# Fitting a Nanobody to the Helices and Loops of DinB

A binder for this site on the putative damage-inducible protein DinB, from Bacillales, must satisfy a chemically mixed surface. Charged side chains, which are costly to strip of water, lie among prolines, a methionine and aromatic rings, which favor burial. The problem is to cover the one kind without stranding the other.

Target sequence: MKLSRQDILMHSLEFAFQQEGWNPPLMKALEGLEEGQADWRPEIGASNTIREIATHLLFYKEKLLQSLRGLESPEPTSNDATFAEGGEPIWEQAVARLIQVHQDIQGCLKELQDEELDRPMPHFPIGGQVLTLAMHDSYHTGQIVLLRKLQGSWPSNREFG

Starting nanobody, 126 residues: QVQLVESGGGLVQPGGSLRLSCAASGSNFSEALMGWYRQAPGKQRELVAHIADDGSTYYADSVKGRFTISRDNAKNTVYLQMNSLKPEDTAVYYCNEKEADEDEEYGPPGAYKSSWGQGTQVTVSS

Here is the predicted structure of the unmutated complex.
Amino acid sequence: MKLSRQDILMHSLEFAFQQEGWNPPLMKALEGLEEGQADWRPEIGASNTIREIATHLLFYKEKLLQSLRGLESPEPTSNDATFAEGGEPIWEQAVARLIQVHQDIQGCLKELQDEELDRPMPHFPIGGQVLTLAMHDSYHTGQIVLLRKLQGSWPSNREFG
Amino acid sequence: QVQLVESGGGLVQPGGSLRLSCAASGSNFSEALMGWYRQAPGKQRELVAHIADDGSTYYADSVKGRFTISRDNAKNTVYLQMNSLKPEDTAVYYCNEKEADEDEEYGPPGAYKSSWGQGTQVTVSS
């Protein structure tokens, strides 16, 4: 079996987002999380909440999706602003939006010709941007799991009657 | 402060040609990703073409084979040669410069700053 560049990128996106592998995927890290847990902030340090991290992830996923479609999206005021601005106010909708945008990115990737992965972007071509987005998911998934451990919600909460 | 000044737009008949120019100042032009975007009334601004610092290019499907992007780093200028123009090419054309955002140490992939020109009107009509 030969792996194309698209196969490698698709594999990376799957294992970063929904497929269990060496590390938990983002969807596992968000599974069973309630709104109060998403908005929990550690007492020590200037750490982001899980909702702020999800908002940040969504911003860059949407930006990449627009780039894949040949469209332009608004620039952020700053990287820090992406944690605070543009998120869904209802947590379940925020998670649903993350899922939809990630699936749309996967759909776009499936339709690209191999040479289109070399389309120029700042730093490196768009194919490299896709790979780095998958890595970005995994980086922040680690932060989310840590926050859940600190608040006592990892693994998912269990209730016994 | 980056400034981008477009020129070369105008009215042309179908099948005609135009050459757009964009002069950049206040930028690290030789390392920037330069591009042309266009916006027709009621539509989103869309990518037409990019040219990277190493000369590699990309074209939207709708213009491939008809448009050619090029750059002159000595003059800090990017060009768009538009041939075989069609009425659907009618739009305001914007020059774009994307530079890596080196001040965003923790920025995710594709973190960059965009600068835009004022736009130049291209109208393709009988």

Residues are numbered sequentially along each chain, not by an antibody convention. All structures and binding changes here are computed, not measured. Each mutant is built from and compared with the best design so far, called the reference.

## CDR3 and the target's loops

The first mutation is Tyr112 to Trp, in the binder's CDR3. The tyrosine hydrogen-bonds to target Lys63 and rests against both that lysine and Pro122. The model suggests that the mutation leaves affinity higher than before. Tryptophan gives up the hydrogen bond but keeps the packing and extends it to target Glu75 and Met121, so its broader ring probably fills the space better. This mutant becomes the reference.

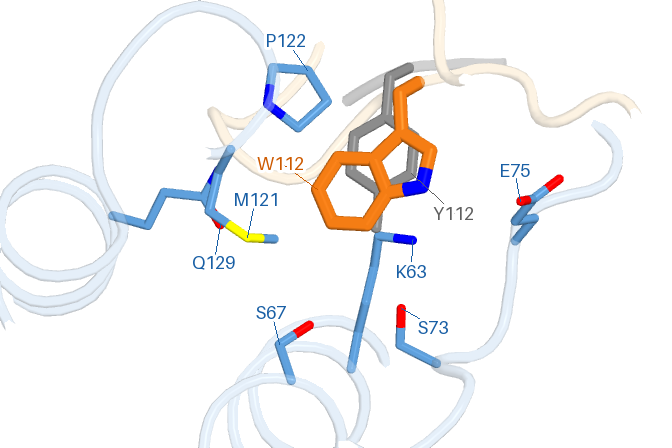
Tyr112 to Trp near Lys63, Glu75, Met121 and Pro122, with the old side chain gray, the new one orange and target residues blue. Each close-up shows one of several predicted models, with close polar atoms joined by dashes; some don't hold up in repeat predictions, and the text doesn't count them.

Lys98, also in CDR3, lies against target Pro122. In the Lys98 to Phe mutant, the predicted interaction is greatly strengthened. Phenylalanine meets the same proline, and an uncharged ring plausibly suits that nonpolar neighbor better. Elsewhere, binder Leu47 gains target Arg119 and binder Pro109 gains His123, while binder Tyr58 loses a hydrogen bond to Arg119 and its contact with Pro120. Phe98 is carried forward.

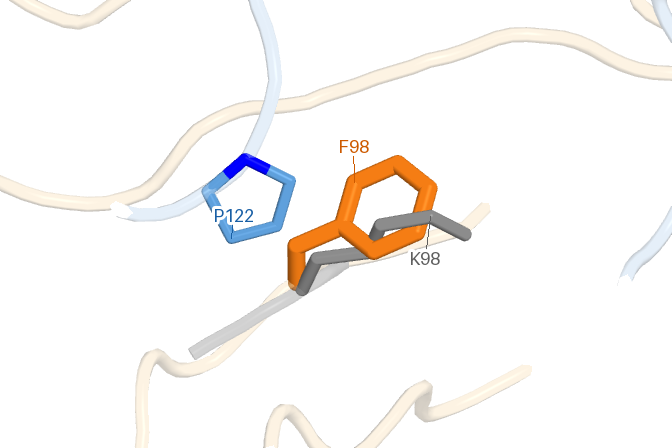
Lys98 to Phe beside target Pro122.

The next mutant combines Pro109 to Gly with Ser114 to Gly. The proline contacts target His123 and Phe124, and the serine hydrogen-bonds to target Glu75 through both side chain and backbone. Against the reference, predicted binding is far weaker. No reliable bound arrangement emerges. Two glycines remove contact surface and may loosen CDR3, but their effects cannot be separated. The reference stands.

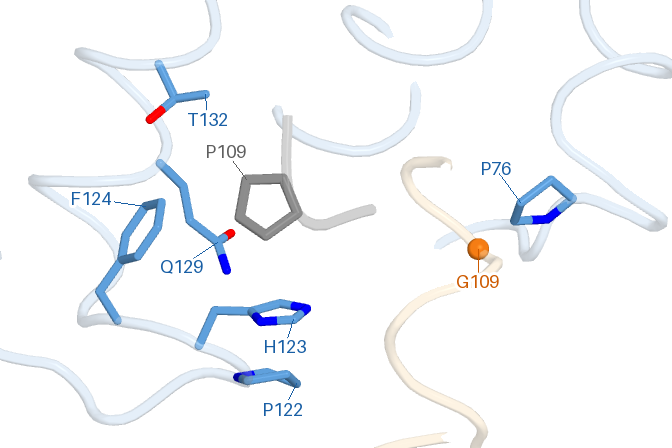
Pro109 to Gly, overlaid on the reference pose, near target His123 and Phe124.

Glu104 to Asp is paired with Ser114 to Tyr. The glutamate has no lasting target contact, while the serine has its bonds to Glu75. Should the binder carry both, its affinity is expected to rise. Tyr114 lies along target Glu72, Ser73 and Glu75, keeps the backbone bond to Glu75 and adds a hydrogen bond to the Ser73 backbone. Asp104 only grazes target His123, and binder Tyr58 picks up target Glu116. The tyrosine's wider footprint is the likelier cause, though neither mutation is tested alone. Both enter the reference.

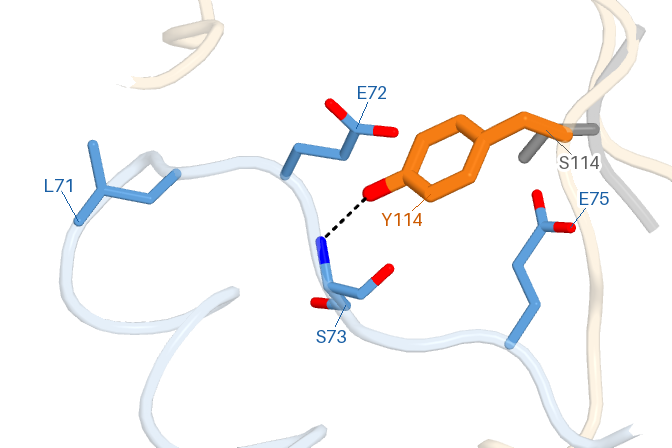
Ser114 to Tyr alongside target Glu72, Ser73 and Glu75.

## Around target Tyr60 and Lys63

Tyr58 to Phe, in CDR2, accompanies Pro108 to Leu, in CDR3. The tyrosine rests on target Glu116 and Arg119, and the proline on target Tyr60. By the model's reckoning, this mutant is a much weaker binder than the reference. It cannot be placed with confidence and is set aside. Losing a hydroxyl beside charged residues, or losing proline's backbone restraint, could be responsible.

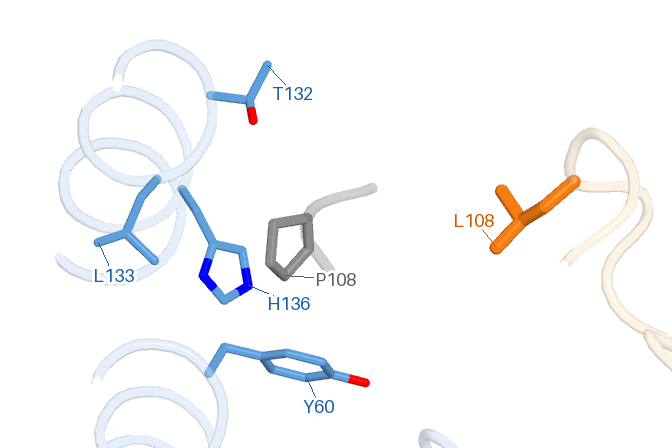
Pro108 to Leu, overlaid on the reference pose, near target Tyr60 and His136.

Pro108 to His changes only the residue lying on target Tyr60. Here, predicted binding stays about where it was. Histidine keeps Tyr60, reaches target His56 and His136, and hydrogen-bonds to the latter. These gains may be offset by a freer backbone or by the cost of burying a polar ring. Proline is evidently replaceable here, but the reference keeps it.

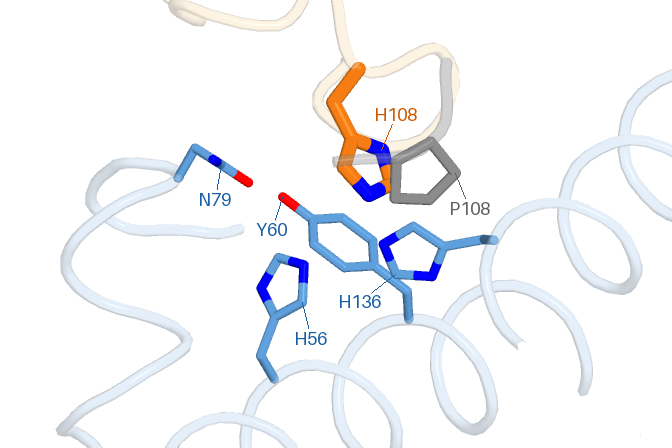
Pro108 to His among target His56, Tyr60 and His136, with the earlier binder overlaid on the new pose.

Trp112 to Asn returns to a residue that now touches target Lys63, Ser73, Met121 and Pro122, with a backbone hydrogen bond to Lys63. The model suggests that this leaves affinity far lower than before. No dependable pose is found, and tryptophan stays. The predicted order of tryptophan, tyrosine, then asparagine implies that this position needs a large ring more than a polar group.

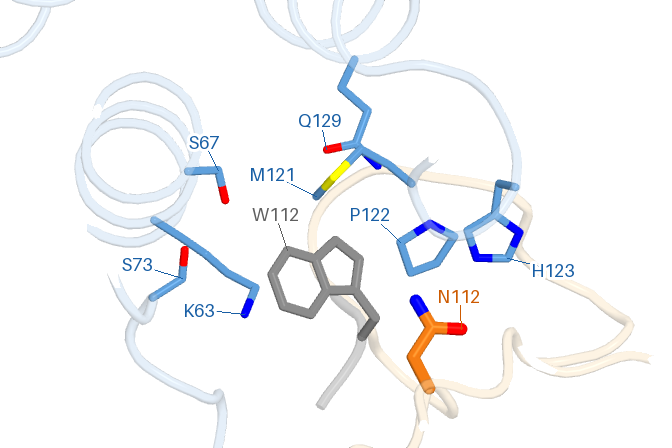
Trp112 to Asn, overlaid on the reference pose, near target Lys63, Met121 and Pro122.

Pro108 to Lys and Pro109 to Asn together replace the prolines covering target Tyr60, His123 and Phe124. In this mutant, the modelled interaction is severely weakened. The binder finds no convincing position, and both prolines are retained. Flexible polar residues may cover these rings poorly or let the loop lose its shape, with either mutation possibly to blame.

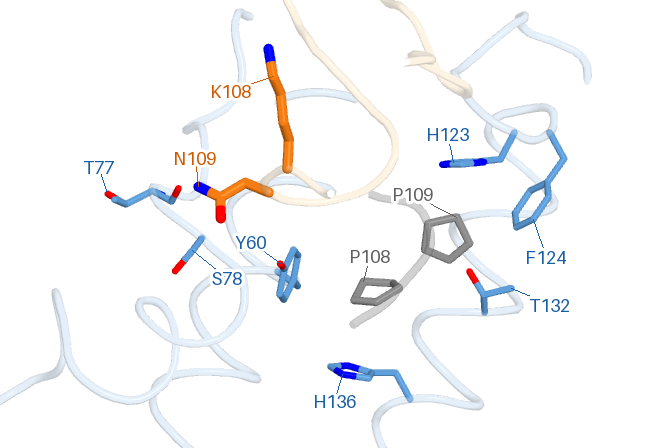
Pro108 to Lys and Pro109 to Asn, overlaid on the reference pose, near target Tyr60, His123 and Phe124.

Gly107 to Arg is combined with Pro108 to Tyr. The glycine just brushes target Asn79, next to the proline's contact with Tyr60. Compared with the reference, the pair is predicted to bind far more weakly. With no trustworthy pose to inspect, crowding by two large neighbors is only a conjecture. Neither is kept.

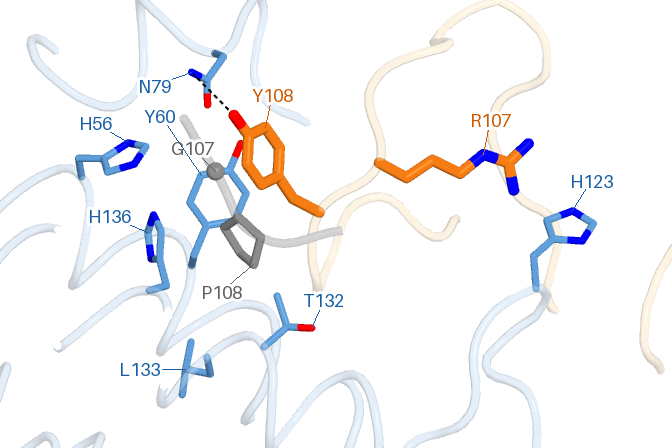
Gly107 to Arg and Pro108 to Tyr near target His56, Tyr60, Asn79 and His136.

## The target segment from Glu116 to His123

Tyr58 to Asp alters the CDR2 ring that lies against target Glu116 and Arg119. Should the binder carry it, affinity is expected to fall sharply. The model settles on no bound structure, and the mutation is dropped. Aspartate might seem a partner for the arginine, but it probably loses the ring's packing while bringing negative charge near the glutamate.

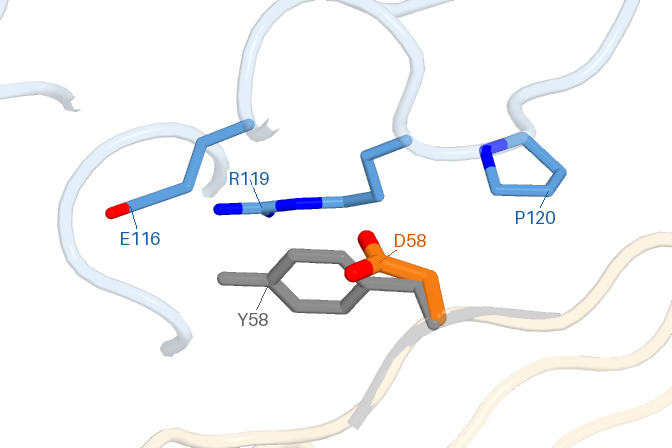
Tyr58 to Asp, overlaid on the reference pose, near target Glu116, Arg119 and Pro120.

Tyr58 to His puts a different ring against the same two target residues. By the model's reckoning, this mutant is a far weaker binder than the reference. Its placement is uncertain, so tyrosine remains. Charge repulsion alone is unlikely to account for both substitutions, and the position seems to need tyrosine's size and perhaps its hydroxyl.

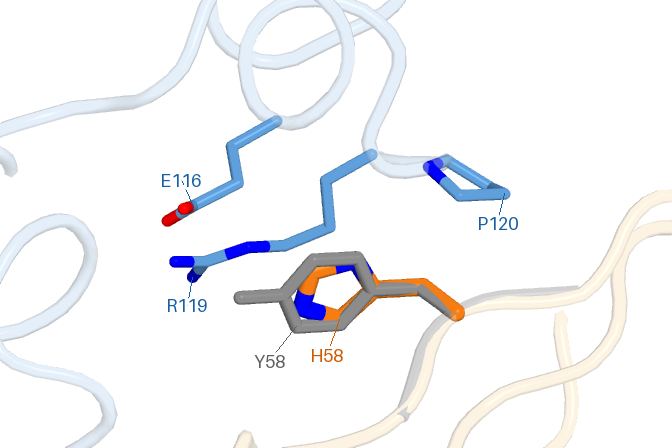
Tyr58 to His, overlaid on the reference pose, near target Glu116, Arg119 and Pro120.

Thr57 to Ile, in CDR2, comes with Ala100 to Arg, in CDR3. The original residues make only glancing contact with target Pro120 and His123, respectively. With this pair, computed binding is essentially unchanged. Isoleucine still only skims Pro120, while arginine now lies against His123. Both positions seem peripheral, and neither mutation is adopted.

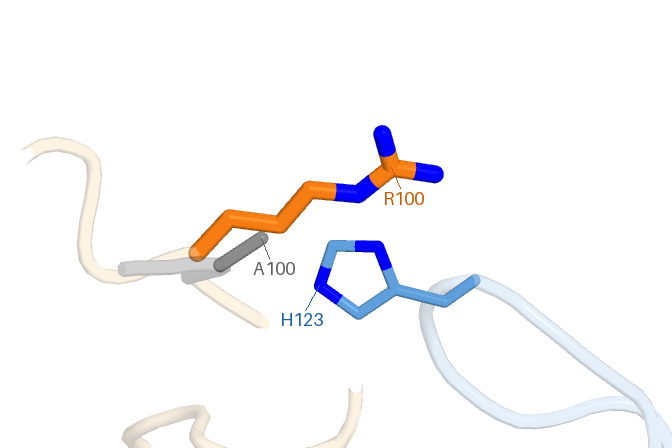
Ala100 to Arg beside target His123.

## Along CDR3 from Tyr106 to Lys113

Pro109 to Phe is made together with Lys113 to Leu. The proline sits on target His123 and Phe124. The lysine runs along target Glu75 and Pro76 and hydrogen-bonds to the backbones of Pro76 and Thr77. The model suggests that the pair leaves affinity much lower than before. No credible complex results, and the reference holds. Leucine cannot form side-chain hydrogen bonds, and phenylalanine may not fit the proline's place, so either could be the cause.

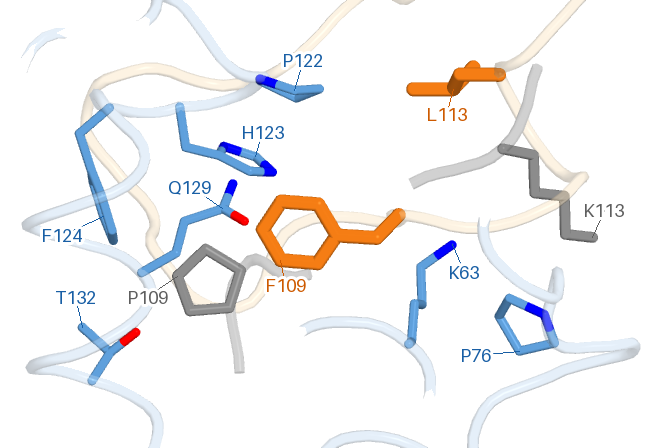
Pro109 to Phe and Lys113 to Leu, overlaid on the reference pose, near target Pro76, His123 and Phe124.

Gly107 to Leu enlarges the residue that grazes target Asn79. In this mutant, the predicted interaction is preserved. Leucine makes no persistent target contact, which probably explains its indifference. Nearby, binder Tyr114 gains a hydrogen bond to target Ser73, while binder Trp112 loses touch with that serine. Position 107 can accept some bulk, but glycine stays in the reference.

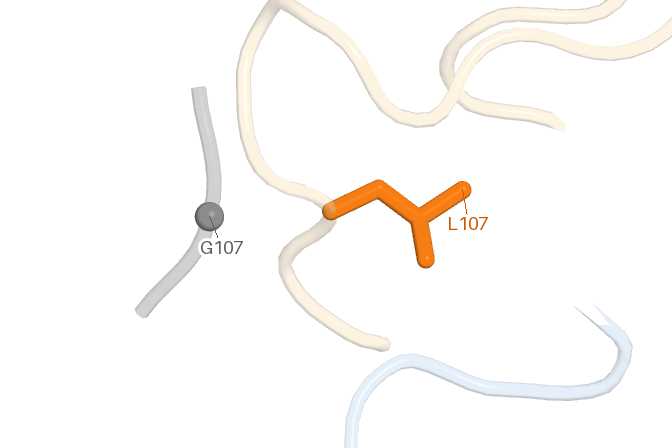
Gly107 to Leu, with the earlier binder overlaid on the new pose and no target residue close enough to draw.

Tyr106 to Ala removes a ring that only lightly touches target His56, Asn79, His136, Tyr139 and His140. Relative to the reference, predicted binding is far weaker. No well-defined pose remains, and the mutation is discarded. Such faint contacts do not readily explain the loss, although they may add up, or the ring may help shape CDR3.

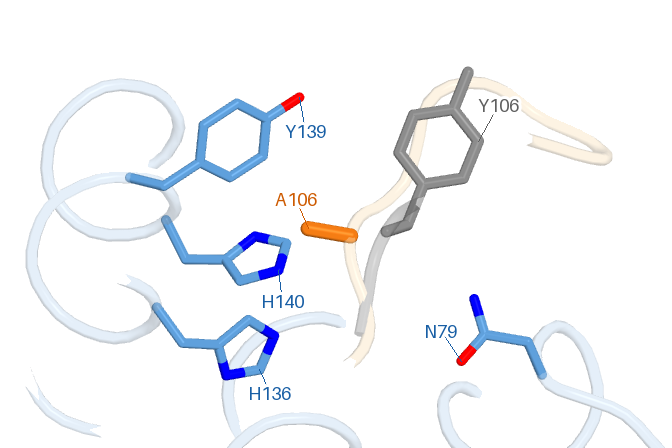
Tyr106 to Ala near target Asn79, His136, Tyr139 and His140.

## The assembled interface

The best design carries Lys98 to Phe, Glu104 to Asp, Tyr112 to Trp and Ser114 to Tyr. It is predicted to bind far better than the starting nanobody, with a confidently modelled interface.

Final sequence: QVQLVESGGGLVQPGGSLRLSCAASGSNFSEALMGWYRQAPGKQRELVAHIADDGSTYYADSVKGRFTISRDNAKNTVYLQMNSLKPEDTAVYYCNEFEADEDDEYGPPGAWKYSWGQGTQVTVSS

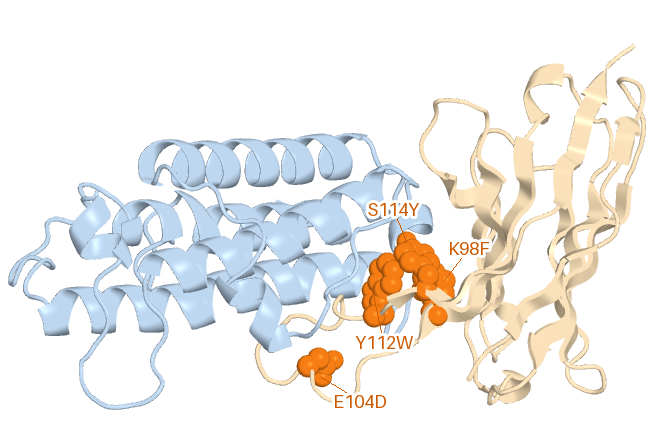
The whole final complex, with the target pale blue, the binder pale orange and side chains that differ from the start as orange spheres.

The predictions favor large rings around target Pro122: phenylalanine at binder position 98, and tryptophan at 112, which also covers target Lys63 and Met121. They favor tyrosine at binder position 58, against target Glu116 and Arg119, and at 106, despite its light contacts. Tyrosine at 114 appears to suit the target's Glu72 to Glu75 loop, although that evidence comes from a double mutant.

Against target Tyr60, binder position 108 accepts proline or histidine. Binder Pro109, on target His123 and Phe124, and Lys113, bonded to the target backbone, are prudent to keep, though neither is tested alone. Extra bulk at binder positions 57, 100 and 107 brings no predicted gain. Above all, the predictions argue against shrinking the aromatic side chains at 58, 106 and 112.